# Reading a Nanobody Interface on a Folate-Pathway Kinase, Round by Round

A leucine sits one place from the end of the target chain, and it is the most distinctive feature of this site: an exposed greasy side chain on a short tail, with a helix leading into it. The target is 2-amino-4-hydroxy-6-hydroxymethyldihydropteridine diphosphokinase from Caldilineae, an enzyme of folate biosynthesis. The binder is a nanobody, a single antibody domain that makes contact mainly through its loops, CDR1 to CDR3. Every structure and every binding result described here was computed by a model; none was measured in a laboratory.

Target sequence: MQVLITLGSNIDRERNIQRALAELERHPQLRVLAVSPVYITPAIGADGQPSAQPDFANAAVLAETDLDPAALRQTLRAIESAMGRIRTTDKFAARPIDLDLAFYGQEIIEVEGKQLPDPDVLRFPHIAIPLADIAGEWVHPQSGRTLAEIAADLMNRQMENLS

Starting nanobody sequence: QVQLVETGGGSVQAGDSLTLSCAASERIFETYDIGWYRQVPGKEREPVAALFTTWHMTNYADSVEGRFTISRDNAKNTMYLRMSSLKPEDTAVYYCAAFRIDYSNRPSPYWGQGTQVTVSS

Modelled complex:
């Protein structure tokens, strides 16, 4: 099964992204097929002023696996834990690494209370753009649009909202 | 306060080329997203081109793709719109914009005053 995984980090972000990629590439039950560019997203508050939050790094991976969705999610959580992530209720707390399953093939499923495909693929450029870089021709099973089209539409909406 | 000033507008004939410039009063083009918009009297301002700094991406309106090129020179704190193969329907007031986009917040743009471009058939 081919899967798409997103990566995010806002603590020691360059090193932590590279460490996470290395863990994915050497994992015996994953075969990494493609890696997106790493994007640095400035932390910007309202009104465009600098934020106290660190900048984020975002990337995506295309991989092949025989793991089922639940086993794959646990594998990703194990990598996060090994890298020192402590999950809290603060969604904006600093994170050494965040690994999320975005797609499990073309399946529309719920795994442990999480929807696949990840709904954030349709909402956020920092999710959609790295995915489009490595899997732009993939058709989203719910929207019927390719990942390249989804990324372009998100950017067009941002331009239109300036008017 | 950031001020944006457009220059390079004018009257040309269909098929001609024209380059618009936008100078900023502060060093912003390394970190801001930048764009060109245009407005025909009686219509809403519409996007023409954007350069998204965060994503290293450019975007063009369908009507100008292949004819217009957005660029910037960070050392000169200036952005440009090179317009080629101009058509009468490109006649408008052109505005430069600089903006930041937060994950969850709407953008807060700076706008220039506008420069007229007129294309005669």
């Amino acid at each position: 099964m081919q899967v798409l995984i997103t990566l995010g980090s806002n603590i020691d972000r360059e090193r932590n992204i590279q460490r996470a990629l290395a863990e994915l590439e050497r994992h015996p039950q994953l075969r990494v097929l493609a890696v997106s560019p790493v994007y640095i997203t400035p932390a910007i508050g309202a009104d465009g002023q600098p934020s106290a939050q660190p900048d984020f790094a975002n990337a995506a991976v295309l991989a092949e696996t025989d793991l089922d969705p639940a086993a794959l999610r646990q594998t990703l959580r194990a990598i996060e834990s090994a890298m020192g992530r402590i999950r809290t209720t603060d969604k904006f707390a600093a994170r050494p690494i965040d690994l999320d399953l975005a797609f499990y093939g073309q399946e529309i499923i719920e795994v442990e209370g999480k929807q696949l495909p990840d709904p954030d693929v349709l909402r956020f450029p920092h999710i959609a753009i790295p995915l489009a870089d490595i899997a732009g021709e993939w058709v989203h099973p719910q929207s019927g649009r390719t990942l390249a089209e989804i990324a372009a539409d998100l950017m067009n909406r941002q331009m239109e909202n300036l008017s | 306060q950031v001020q944006l000033v457009e220059t390079g507008g004018g009257s040309v004939q269909a098929g001609d080329s024209l380059t618009l410039s936008c100078a900023a009063s502060e060093r912003i083009f390394e970190t801001y997203d930048i764009g060109w918009y245009r407005q025909v009297p009686g219509k809403e301002r519409e996007p023409v081109a954007a350069l998204f700094t965060t994503w290293h991406m450019t975007n063009y309106a369908d009507s100008v793709e292949g004819r217009f090129t957005i660029s910037r020179d960070n050392a000169k704190n200036t952005m440009y719109l090179r317009m080629s193969s101009l058509k009468p329907e490109d006649t408008a007031v052109y505005y430069c914009a600089a903006f930041r986009i937060d994950y969850s917040n709407r953008p807060s743009p700076y706008w220039g005053q506008g420069t007229q471009v007129t294309v005669s058939s």

Residues are numbered sequentially along each chain, not by an antibody scheme. The leucine is target Leu162. In the starting model, five binder residues lay against it: Tyr37, Phe99, Pro107, Pro109 and Trp111. Binder CDR2 covered the preceding helix, chiefly target Met155 and Met159, while binder Trp55 reached into a pocket lined by target Tyr39, Pro125, His126 and Ile129. Each round below changed the current baseline, and a variant replaced it only if its predicted binding was stronger.

## CDR3, beside the tail and the glycine loop

Round 1 tested R100E in CDR3. Predicted binding was weaker, and the baseline stayed as it was. Binder Arg100 had no steady partner on the target, and the variant's placement was too uncertain to read contacts for Glu100. Reversing the charge from positive to negative may have been unfavorable here, but the contacts cannot confirm it.

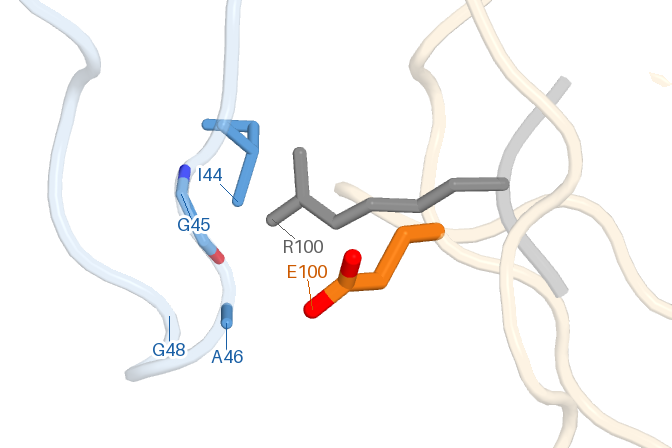
R100E in binder CDR3, with the old side chain in gray, the new one in orange, and target Ile44, Gly45, Ala46 and Gly48 in blue. Dashes in these pictures mark polar contacts in a single prediction; the text follows the consensus of the predictions, so the two can differ.

Round 2 combined F99S/R100G, and the pair underperformed the baseline in silico, so neither substitution was kept. Binder Phe99 had rested on target Leu162, while Arg100 still lacked a steady contact. The model gave no dependable placement for the variant. Exchanging a large aromatic ring for small, polar serine probably cost greasy contact with the leucine, though the two changes were not separated.

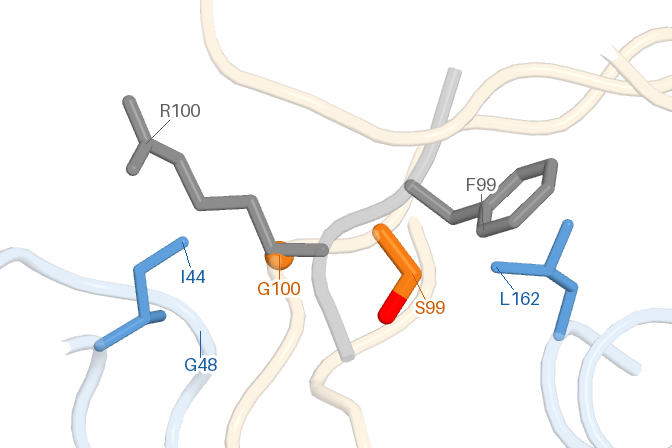
F99S/R100G in binder CDR3, near target Ile44, Gly48 and Leu162.

Round 3 paired I101R/S108D, again in CDR3. The pair was predicted to weaken binding, and the baseline was unchanged. Binder Ile101 had sat against target Gln158, whereas Ser108 had no steady contact. Neither new side chain could be placed with confidence. Both substitutions introduced charge where there had been none, which may have been poorly tolerated, but the round cannot say which mattered.

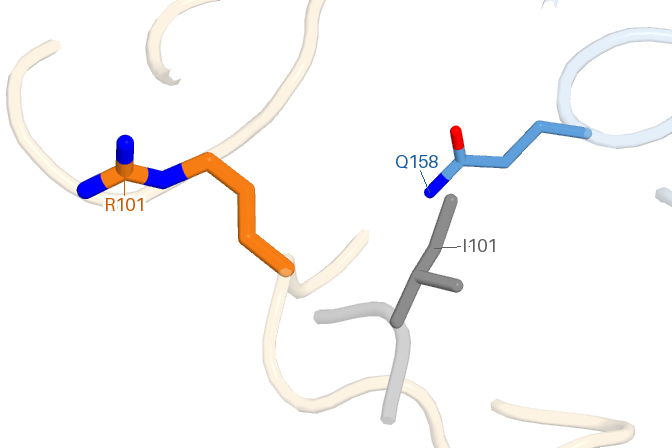
I101R in binder CDR3, near target Gln158.

Round 4 tried F99L on its own. Predicted affinity was lower, and Phe99 remained in the baseline. Leucine is greasy too, but it is smaller than phenylalanine and has no ring. Because the variant's pose was unreliable, its contact with target Leu162 could not be judged; the likely inference is that greasiness alone did not replace the aromatic ring.

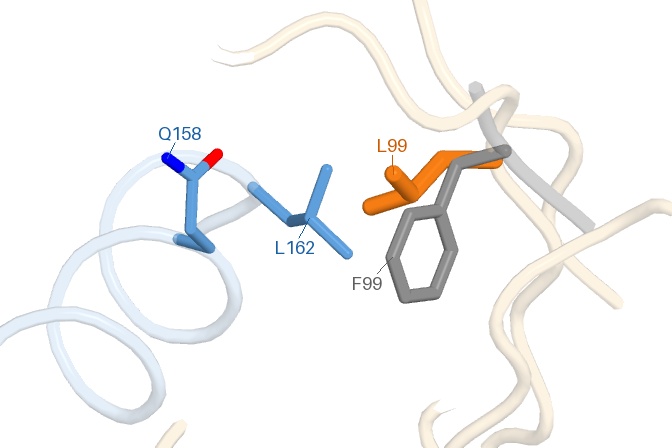
F99L in binder CDR3, near target Gln158 and Leu162.

## CDR2 on the helix, and CDR1 at the edge

Round 5 introduced N59R in CDR2. The variant outperformed the baseline in silico and became the new baseline, carrying Arg59 forward. Binder Asn59 had hydrogen-bonded to target Asn156 and lain against Met159. Arg59 kept both interactions and added contact with Met155, as its greater length might allow. Nearby, binder Phe52 gained contact with target Gln158, Trp55 gained a hydrogen bond to the same residue, and Asp102 now touched Ile44. Binder Met57 lost its contact with target Ile129.

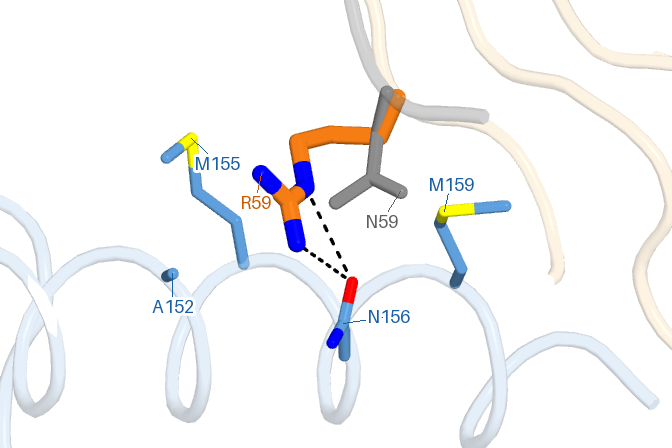
N59R in binder CDR2, near target Ala152, Met155, Asn156 and Met159.

Round 6 turned to CDR1 with Y32L. Predicted binding was weaker, so Tyr32 stayed. This tyrosine only grazed target Gly48 and Pro50, and Leu32 made no steady contact at all. In CDR2, binder Trp55 lost its hydrogen bond to target Gln158, and both Met57 and Arg59 lost contact with Met155. The smaller, ringless side chain may have supported this edge less well, even though the direct contact had been slight.

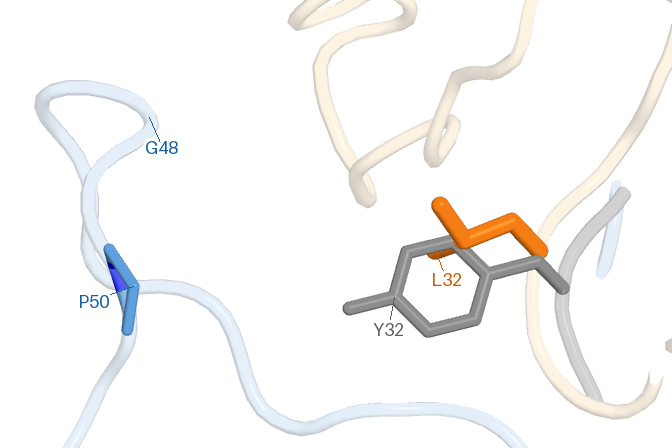
Y32L in binder CDR1, near target Gly48 and Pro50.

## CDR3 and CDR2 on either side of the helix

Round 7 examined Y110F, near the end of CDR3. Predicted affinity was essentially unchanged, and the baseline kept Tyr110. The tyrosine had hydrogen-bonded to target Gln49; Phe110, which lacks the hydroxyl group, made only a glancing contact with Gly48. That hydrogen bond therefore seems to have added little to the prediction.

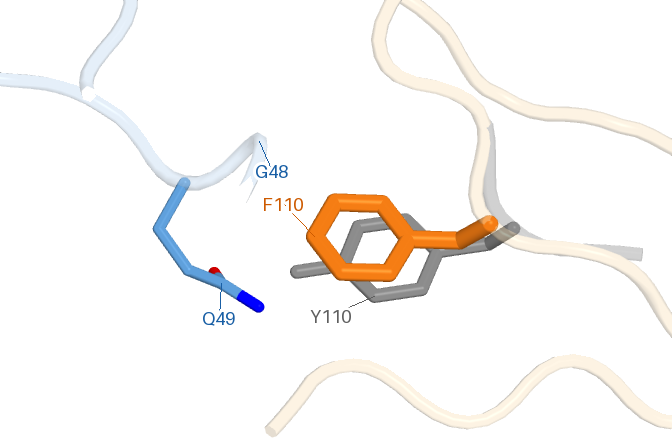
Y110F in binder CDR3, near target Gly48 and Gln49.

Round 8 returned to the residue facing the tail with F99W. The variant performed about level with the baseline in silico, and Phe99 was retained. Trp99 still lay against target Leu162, consistent with a preference for an aromatic side chain. Two contacts elsewhere disappeared, binder Phe52 with target Gln158 and binder Asp102 with target Ile44, without a clear predicted penalty.

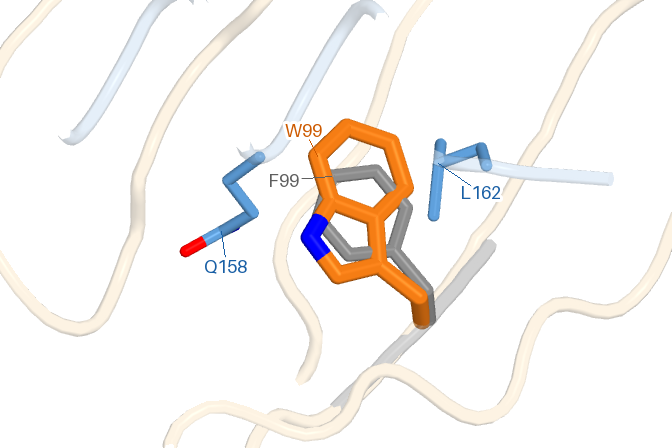
F99W in binder CDR3, near target Gln158 and Leu162.

Round 9 combined W55I/R59S in CDR2. Predicted binding was far weaker, and the baseline was left alone. Binder Trp55 had touched target Tyr39, Pro125, His126, Ile129 and Met155 and hydrogen-bonded to Gln158. Arg59 had covered Met155 and Met159 and hydrogen-bonded to Asn156. Both replacements were much smaller, so lost coverage is a reasonable explanation, but the variant had no dependable pose and the two effects cannot be divided.

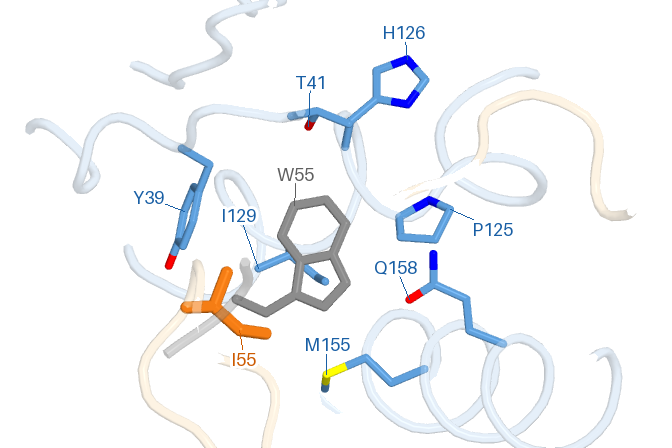
W55I in binder CDR2, laid onto the earlier design's pose, near target Tyr39, Thr41, Pro125, His126, Ile129, Met155 and Gln158.

Round 10 isolated position 59 with R59I. The substitution was predicted to weaken binding, and Arg59 stayed. Ile59 still lay against target Met155, Asn156 and Met159, but it could not form the hydrogen bond to Asn156. Binder Trp55 and Phe52 also lost their interactions with target Gln158. Greasy contact with the helix apparently did not make up for the lost polar group.

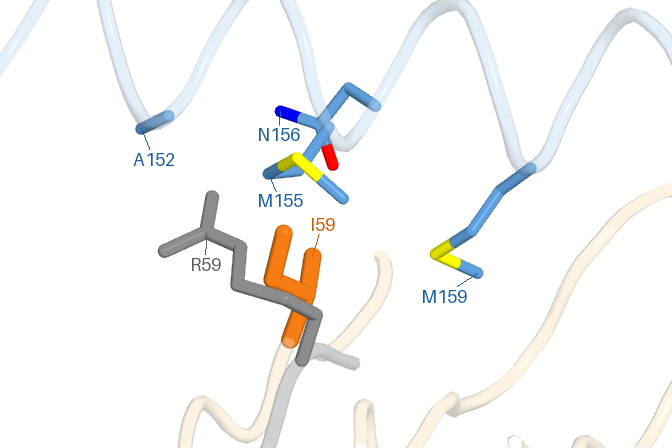
R59I in binder CDR2, near target Ala152, Met155, Asn156 and Met159.

## The far end of CDR3 and the turn of CDR2

Round 11 placed S108F in CDR3. Predicted binding was much stronger, and Phe108 joined Arg59 in the new baseline. Binder Ser108 had made no steady contact, whereas Phe108 lay against target Ile44 and Gly48. A large aromatic side chain suits a greasy isoleucine beside a glycine that has no side chain of its own, so this added contact is a plausible source of the gain.

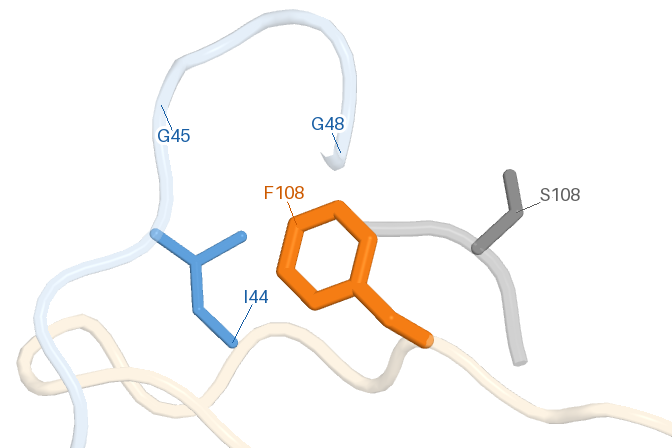
S108F in binder CDR3, near target Ile44, Gly45 and Gly48.

Round 12 tested H56P in CDR2. Predicted affinity was far lower, and His56 was kept. The histidine had rested against target Tyr39, which Pro56 only grazed. Binder Trp55 lost its hydrogen bond to target Gln158, although binder Asn105 gained one to the backbone of Arg123. Proline also restricts the backbone, and that stiffness may have disturbed the loop.

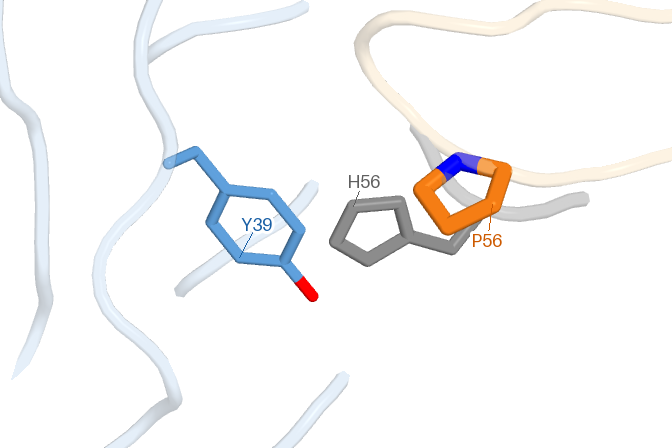
H56P in binder CDR2, near target Tyr39.

Round 13 joined N105G/F108S in CDR3. The pair was predicted to weaken binding greatly, and the baseline held. Binder Asn105 had touched target Pro125 and hydrogen-bonded to Gln158; Gly105 merely brushed Asn161. Phe108 had covered Ile44 and Gly48, while Ser108 made only slight contact with Gly48. Removing the aromatic side chain undid the substitution from round 11, so it probably contributed, but the share due to Asn105 remains unknown.

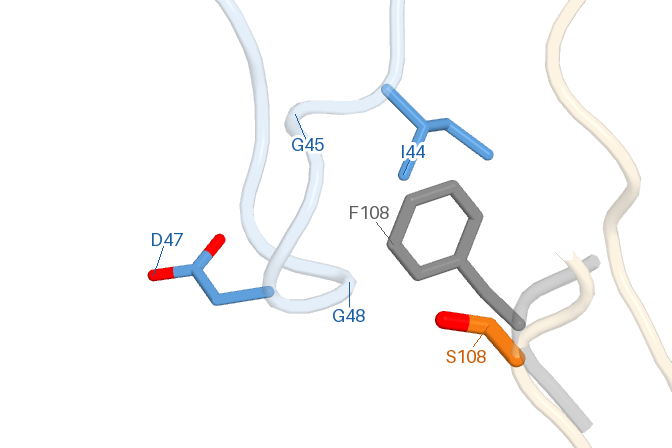
F108S in binder CDR3, near target Ile44, Gly45, Asp47 and Gly48.

## CDR2 and CDR3 changed together

Round 14 combined M57R/I101V, one substitution in each loop. The pair was predicted to strengthen binding, and both entered the new baseline alongside Arg59 and Phe108. Binder Met57 had touched target Met155. Arg57 kept that contact, added a hydrogen bond to Tyr39 and formed a salt bridge with Asp133, where its positive charge suits the acid. Val101 still rested against Gln158, as Ile101 had. Binder Asn105 also gained a hydrogen bond to the backbone of target Arg123. Arg57 offers the clearer explanation, but the pair was not separated.

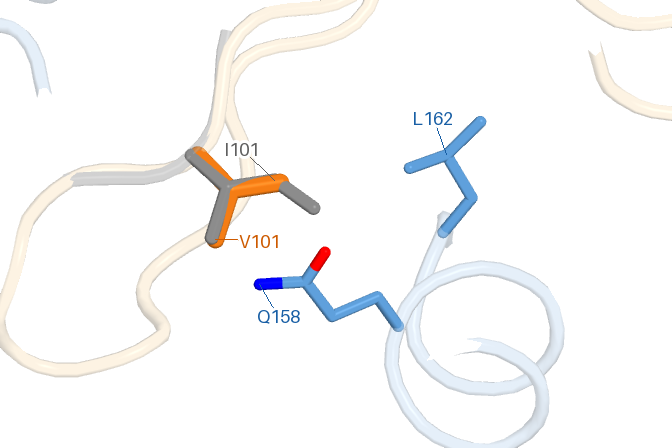
I101V in binder CDR3, near target Gln158 and Leu162.

Round 15 tested A50L/Y110V, in CDR2 and CDR3. It underperformed the baseline in silico, and neither change was adopted. Leu50 still lay against target Met159, as Ala50 had, and position 110 had no steady contact before or after. Binder Tyr103 lost target Thr41, and Asn105 lost its hydrogen bond to the backbone of Arg123. New contacts appeared too: binder Tyr37 with Ser163, Trp55 with Thr41 and Asn105 with Pro125. This mixed picture does not clearly explain the result.

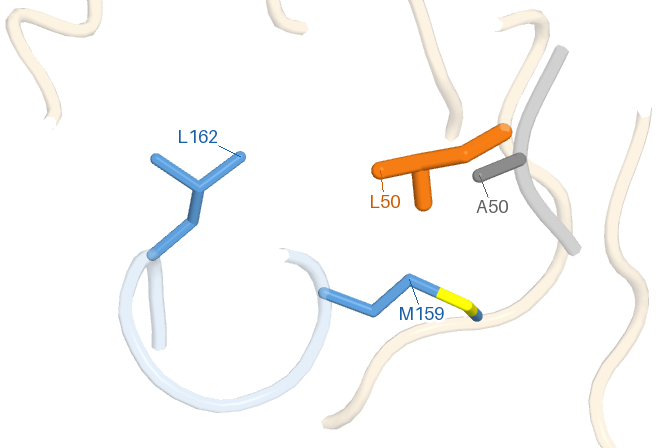
A50L in binder CDR2, near target Met159 and Leu162.

Round 16 paired H56G/V101I. Predicted binding was about the same, so His56 and Val101 stayed. Gly56 lost the contact with target Tyr39, while Ile101 kept the one with Gln158. The histidine's contact therefore looks dispensable in the model, unless the two substitutions offset each other. This also suggests that proline's effect in round 12 came from more than the lost histidine.

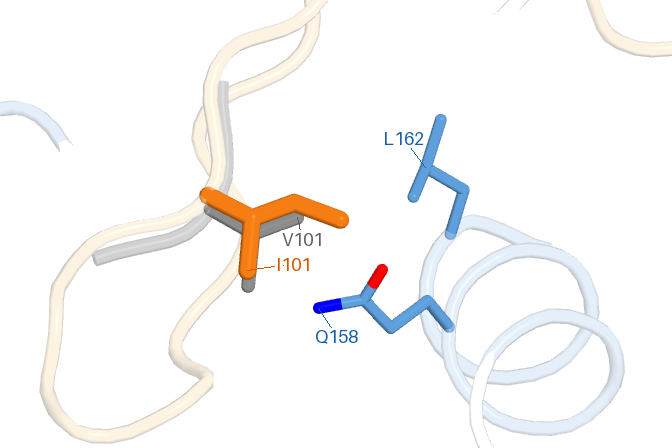
V101I in binder CDR3, near target Gln158 and Leu162.

Round 17 tested F99S alone. Predicted affinity was far lower, and the baseline kept Phe99. Ser99 made no steady contact with target Leu162. Binder Tyr37 also lost Leu162, Arg100 lost Pro42, and Val101 lost Gln158. Binder Phe108 did gain contact with Leu162 and a hydrogen bond between the two backbones, while Tyr37 touched Ser163, but these gains did not rescue the prediction. A small polar side chain appears to be a poor match for the greasy tail.

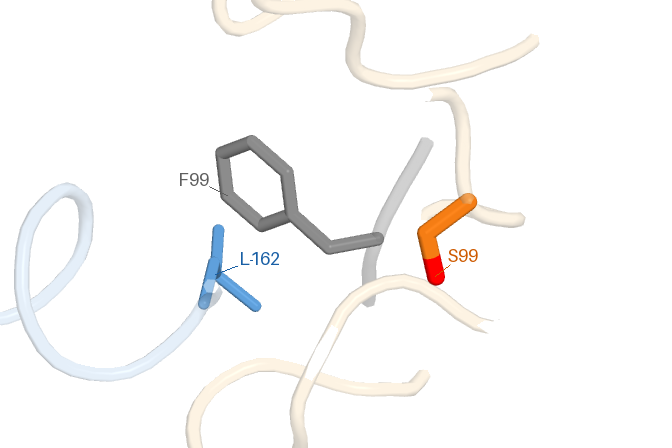
F99S in binder CDR3, near target Leu162.

## The best design

The best design was the baseline set in round 14, which carries M57R/N59R/I101V/S108F relative to the start. Its predicted binding was far stronger than that of the starting nanobody, and the model placed its interface with confidence.

Best nanobody sequence: QVQLVETGGGSVQAGDSLTLSCAASERIFETYDIGWYRQVPGKEREPVAALFTTWHRTRYADSVEGRFTISRDNAKNTMYLRMSSLKPEDTAVYYCAAFRVDYSNRPFPYWGQGTQVTVSS

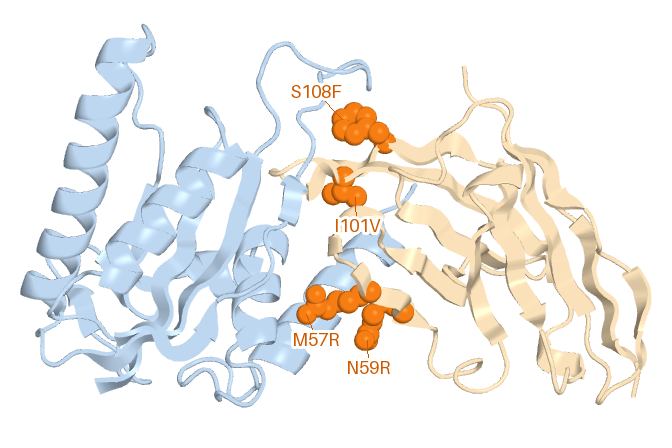
The whole final complex, with the target in pale blue, the binder in pale orange, and the side chains that differ from the start shown as orange spheres.

## What this target wants from a binder

At the target's tail, the predictions favor an aromatic side chain at binder position 99. Phenylalanine and tryptophan performed alike against Leu162, leucine was weaker, and serine alone was far weaker.

On the helix, they favor arginine at position 59, which combines reach over Met155 and Met159 with a hydrogen bond to Asn156. Isoleucine kept the greasy contact but not the bond, and was predicted to be weaker. Arginine at 57 looks well matched to Asp133 and Tyr39, although it was tested only together with I101V. Trp55 fills the neighboring pocket and is best kept, with the caution that its loss was tested only alongside R59S.

By the glycine loop, phenylalanine at 108 is favored for covering Ile44 and Gly48. Position 101 accepted valine or isoleucine against Gln158, while arginine there appeared only in a weaker pair.

The predictions advise against proline at 56, glutamate at 100 and leucine at 32. They also give reason for caution about leucine at 50 and glycine at 105, each seen only in a weaker pair. The overall pattern is aromatic side chains for the tail and the glycine loop, and long, positively charged ones where the helices offer polar or acidic partners.